# Designing an antibody against a histidine-containing phosphotransfer protein

A tryptophan sits in the middle of a mostly helical patch on our target, a histidine-containing phosphotransfer protein from Myrtoideae. Charged side chains surround it, and the binder, an antibody Fv, reaches across them with loops from both chains. All structures and effects described here are computed predictions, not measurements, and real binding may differ.

Target: MMDLINSFLRDGDNSMRDLADLLNARNVDFTKVTTAAHLIKGGGNSLGGCRVVAAARALINASFDQDKLRCETSHEWVVNEYYHFRDILRTLYQMERAVINNESRRRG

Starting design: VH: DVQLQESGPSLVKPSQTLSLTCSVTGDSIRFPILSWIRKFPGNRLEYMGYVDPEDYPYYNPSLKSRISITRDTSKNQYYLDLNSVTTEDTATYYCANFGGKYWGQGTLVTVSA VL: DIVLTQSPATLSVTPGNSVSLSCRASQSVYNNLHWYQQKSHESPRLLIKAASTRMSGIPSRFSGSGSGTDFTLSINSVETEDFGMYFCQQNLRSPSTFGGGTKLEIK

Binder residues carry H: for the heavy chain or L: for the light chain, and target residues have no prefix. Numbering is sequential along each chain.

At the start, H:I33, H:D52, H:P53 and H:F98 gather around that tryptophan, W77. The first heavy-chain loop lies along L69, R70 and T73, while the light chain meets Y83, H84 and D87. Each round changes the best design so far, called the reference.

Round 1. Do H:F31R and H:Y58L damage the interface? Prediction: Yes, binding likely suffers badly. In the reference, H:F31 in CDR-H1 rests on T73, and H:Y58 in CDR-H2 lies against R51 and hydrogen bonds to it. The variant cannot be placed reliably. Leucine has no hydroxyl for that bond, but either change could be responsible, and both are dropped.

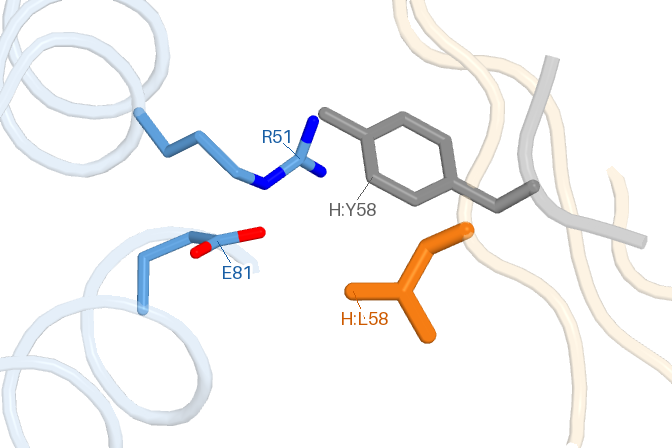
H:Y58L near R51 and E81, with the old side chain gray, the new one orange and target residues blue. Each close-up shows one of several predicted models, with close polar atoms joined by dashes; the discussion ignores those that don't recur across predictions.

Round 2. Would the antibody bind better or worse after H:I29D, H:E54W and H:G99K? Prediction: Much worse, apparently. Beforehand, H:I29 leans on R70, H:E54 grazes A54 and R57, and H:G99 just reaches E76. With all three heavy-chain loops altered, no dependable binding arrangement emerges, so the contacts cannot identify a culprit. The reference stands.

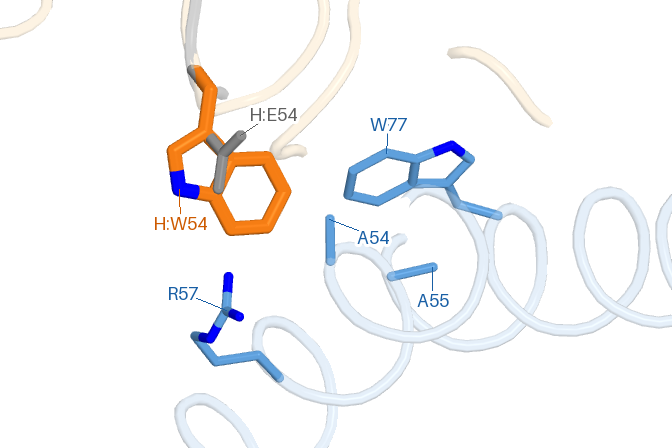
H:E54W laid onto the earlier design's pose, beside A54, R57 and W77.

Round 3. If built, would a variant with H:F31Y, L:N32R and L:N91R beat the reference? Prediction: Most likely, yes. In CDR-L1, L:N32 has no lasting contact, whereas the longer arginine reaches V79 and Y83. H:Y31 only brushes L69 and T73, and L:R91, like the asparagine before it, skims N80. Elsewhere, H:Y50 gains a hydrogen bond to N80 and H:Y56 meets R51, though polar links to E72 and E76 disappear and H:D52 nears the like-charged E81. No single change can claim the gain, and all three carry forward.

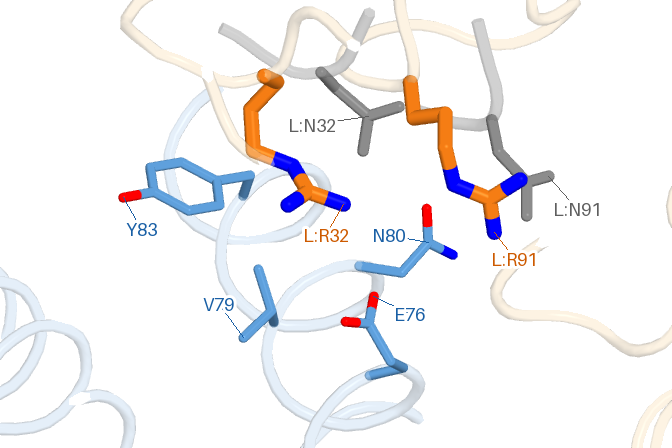
L:N32R and L:N91R with E76, V79, N80 and Y83.

Round 4. Should we expect L:R32D and L:L92Y to weaken binding? Prediction: Yes, far weaker binding is expected. Both original residues lie against Y83, and the variant has no trustworthy placement. Aspartate may be repelled by nearby E76, or the larger tyrosine may crowd CDR-L3. Neither is kept.

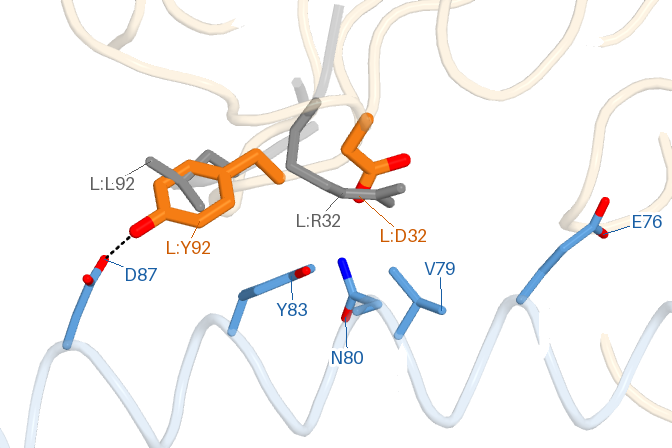
L:R32D and L:L92Y with E76, V79, Y83 and D87.

Round 5. Does H:I33Y harm the interface? Prediction: Yes, binding likely suffers. This CDR-H1 tyrosine keeps isoleucine's contact with W77 and adds T73. However, H:F98 comes off W77, and H:R30 loses both its contact with L69 and its backbone hydrogen bond to T73. The bulkier ring seems to displace its neighbours, so isoleucine stays.

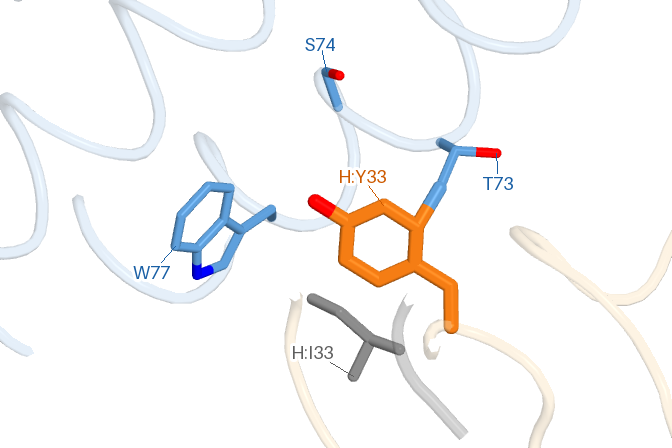
H:I33Y beside T73, S74 and W77.

Round 6. Is binding better or worse after H:Y56L and H:G99M? Prediction: Better. In CDR-H3, glycine hardly reaches E76, while methionine extends along E72 and E76, plausibly covering their carbon stems. H:L56 takes over tyrosine's contact with R51. CDR-H2 also trades the hydrogen bonds of H:Y58 for new links: H:Y50 to E81, the H:P57 backbone to R51, and a salt bridge from H:E54 to R57. H:D52 no longer sits close to E81. Both changes join the reference and share the credit.

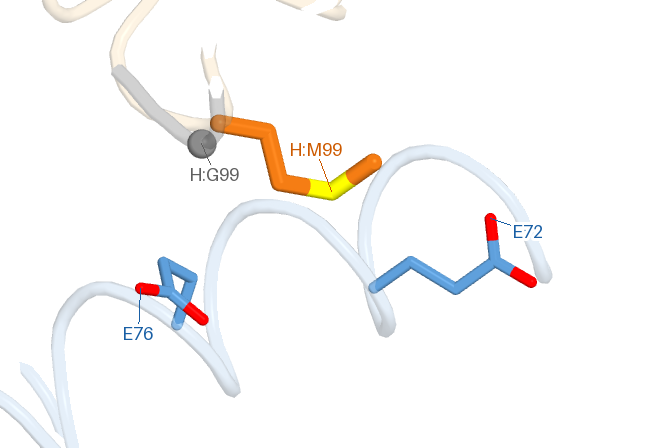
H:G99M with E72 and E76.

Round 7. Would an L:R93H variant outdo the reference? Prediction: Most likely, yes. The CDR-L3 arginine forms a salt bridge with D87 but also sits near the positive R86. Histidine, shorter and mostly neutral, hydrogen bonds to D87 without that conflict. Relieving the repulsion appears to be worth more than the salt bridge, and the change is kept.

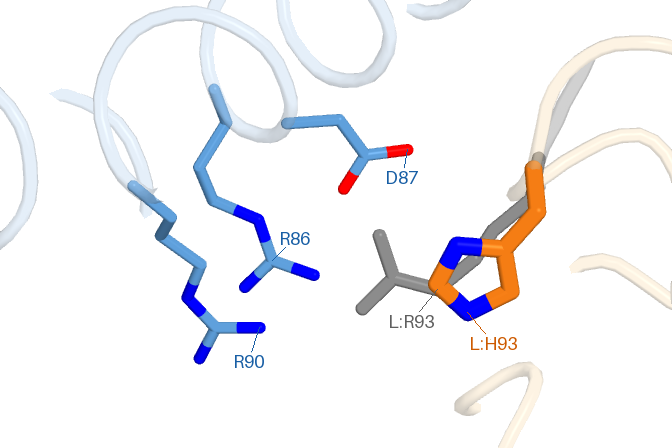
L:R93H with R86, D87 and R90.

Round 8. Would one anticipate weaker binding with L:Y30G? Prediction: No, one would anticipate better binding. The CDR-L1 tyrosine lies against Y83 and R86 and hydrogen bonds to the latter, while glycine makes no persistent contact. The contacts do not explain the gain, although glycine may let the loop relax. This becomes the reference.

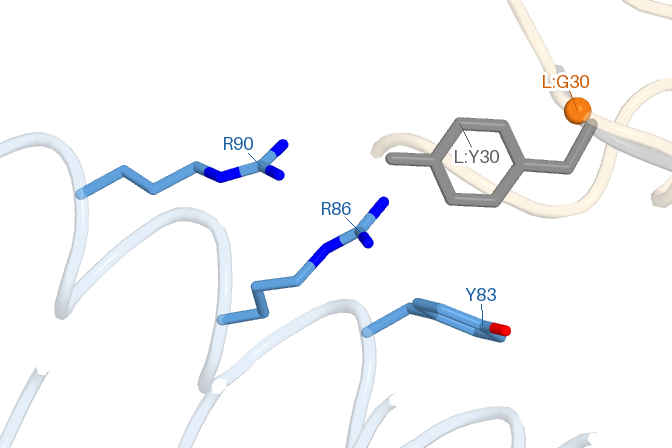
L:Y30G with Y83, R86 and R90.

Round 9. Does H:R30Y hurt the interface? Prediction: No, binding likely holds. Tyrosine gives up this CDR-H1 position's salt bridge with D67, but still rests on L69 and R70 and keeps the backbone hydrogen bond to T73. L:R91 also gains a salt bridge with E76. The charge at H:30 looks dispensable here, but with no improvement, arginine stays.

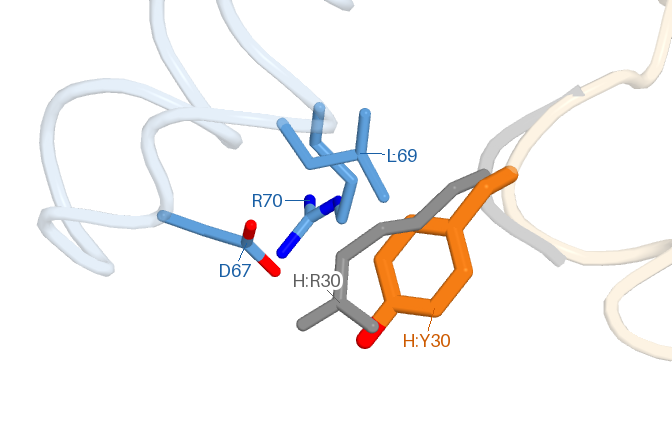
H:R30Y with D67, L69 and R70.

Round 10. Would the antibody bind better or worse after H:P57I? Prediction: Worse, apparently. The backbone hydrogen bond to R51 survives and L:R91 pairs with E76, so the contacts leave the loss unexplained. Proline's rigid ring may help hold CDR-H2 in shape, and it is retained.

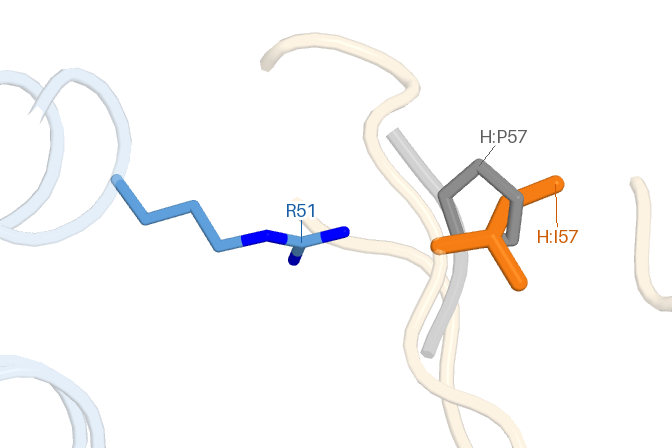
H:P57I beside R51.

Round 11. Would a variant carrying H:R30K and H:Y50F beat the reference? Prediction: Probably not; it would fall far short. Lysine keeps the salt bridge with D67 but lets go of L69, R70 and T73. Phenylalanine touches W77 but, lacking a hydroxyl, loses tyrosine's hydrogen bonds to N80 and E81. CDR-H2 packing against A54 and R51 also slips. Either conservative-looking change could be costly, and both are discarded.

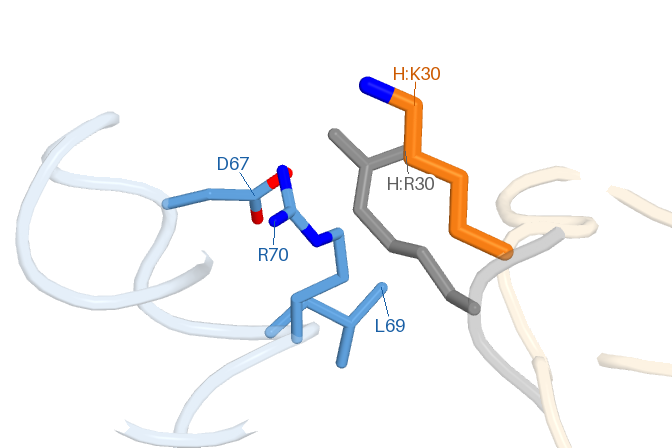
H:R30K with D67, L69 and R70.

Round 12. Should we expect H:Y50R to bind less well than the reference? Prediction: Yes, much weaker binding is expected. Arginine still hydrogen bonds to N80 and forms a salt bridge with E81, but the reference's salt bridge between H:D52 and R51 breaks. A new positive charge may upset that network, despite added contacts elsewhere. Together with round 11, this suggests the position needs both ring and hydroxyl, so tyrosine stays.

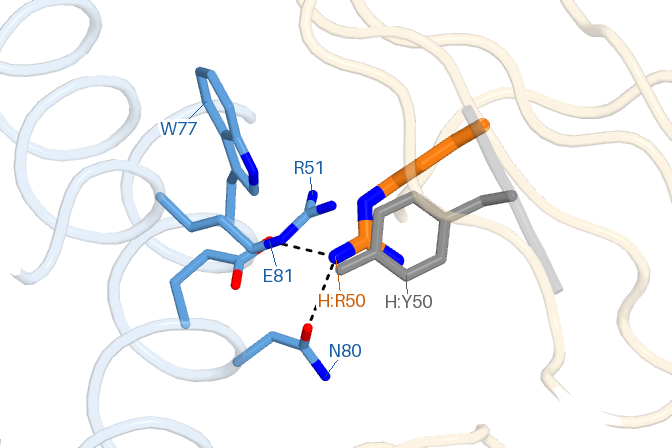
H:Y50R with R51, W77, N80 and E81.

Round 13. Do H:R30F, H:D52S and L:R91T damage the interface? Prediction: Yes, binding likely suffers severely. Phenylalanine merely grazes R70 and T73, giving up arginine's broader hold. Serine still touches W77 but has no charge to pair with R51, and threonine loses a faint contact with N80. These costs cannot be separated, and none of the changes is kept.

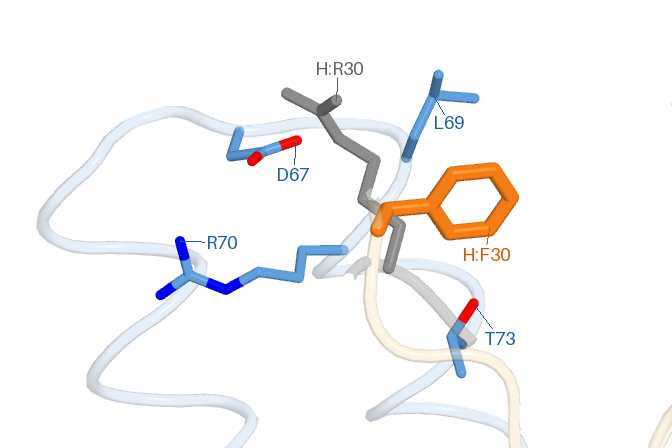
H:R30F with D67, L69, R70 and T73.

Round 14. Is binding better or worse after H:P53A? Prediction: Neither, it should be similar. Alanine sits against W77 as the CDR-H2 proline does, and L:R91 again pairs with E76. A small nonpolar side chain seems sufficient here. The reference is unchanged.

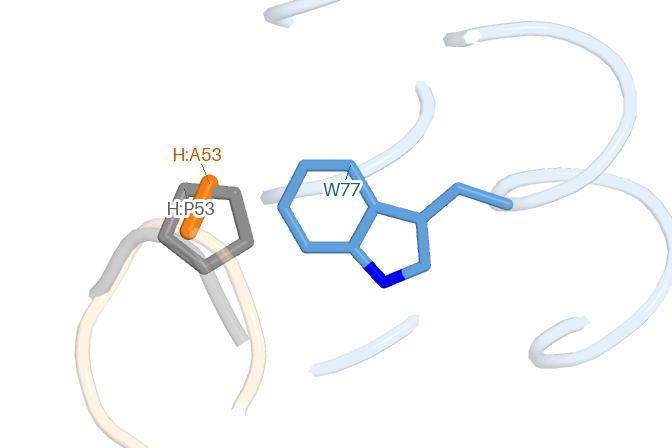
H:P53A beside W77.

Round 15. If built, would L:R32V outperform the reference? Prediction: Probably not; it would fall short. By now L:R32 forms a salt bridge with E76 as well as lying against V79 and Y83. Valine keeps only Y83, and L:S94 loses its hydrogen bond to H84. Arginine's reach and charge probably both help, and it stays.

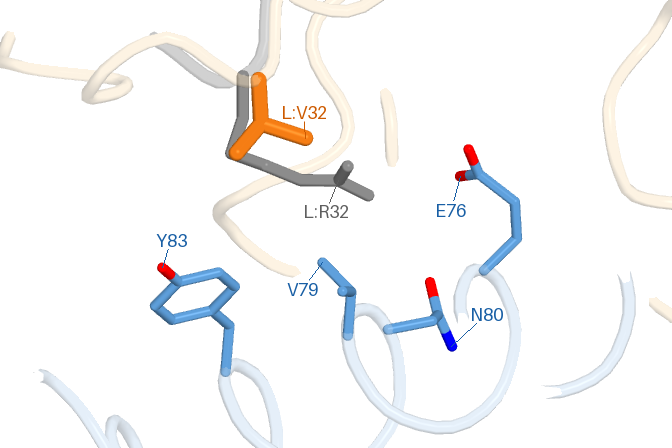
L:R32V with E76, V79, N80 and Y83.

The best design is the one from round 8, which is predicted to bind far better than the start and has a confidently modelled interface. It carries H:F31Y, H:Y56L, H:G99M, L:Y30G, L:N32R, L:N91R and L:R93H.

Final design: VH: DVQLQESGPSLVKPSQTLSLTCSVTGDSIRYPILSWIRKFPGNRLEYMGYVDPEDLPYYNPSLKSRISITRDTSKNQYYLDLNSVTTEDTATYYCANFMGKYWGQGTLVTVSA VL: DIVLTQSPATLSVTPGNSVSLSCRASQSVGNRLHWYQQKSHESPRLLIKAASTRMSGIPSRFSGSGSGTDFTLSINSVETEDFGMYFCQQRLHSPSTFGGGTKLEIK

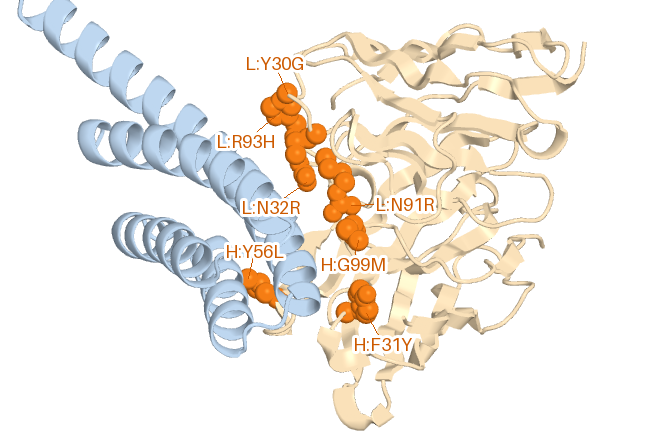
The final complex, with the target pale blue, the binder pale orange and side chains that differ from the start as orange spheres.

What does this target want from a binder? The predictions favor a snug enclosure of W77 by H:I33, H:D52, H:F98 and a small residue at H:53. Around it, they favor matched polar partners: tyrosine at H:50 for N80 and E81, and acids at H:52 and H:54 for R51 and R57. Leucine at H:56 and methionine at H:99, tested only together, provide packing against R51 and E76.

Farther out, the predictions favor arginine or tyrosine at H:30 to cover L69 and R70 while the backbone bonds to T73. On the light chain, they favor a long positive side chain at L:32 spanning E76, V79 and Y83, glycine over tyrosine at L:30, and a mostly neutral hydrogen bonding partner for D87 at L:93. They argue against enlarging H:I33 to tyrosine, replacing H:Y50 or H:P57, shortening L:R32, and placing a positive charge beside R86.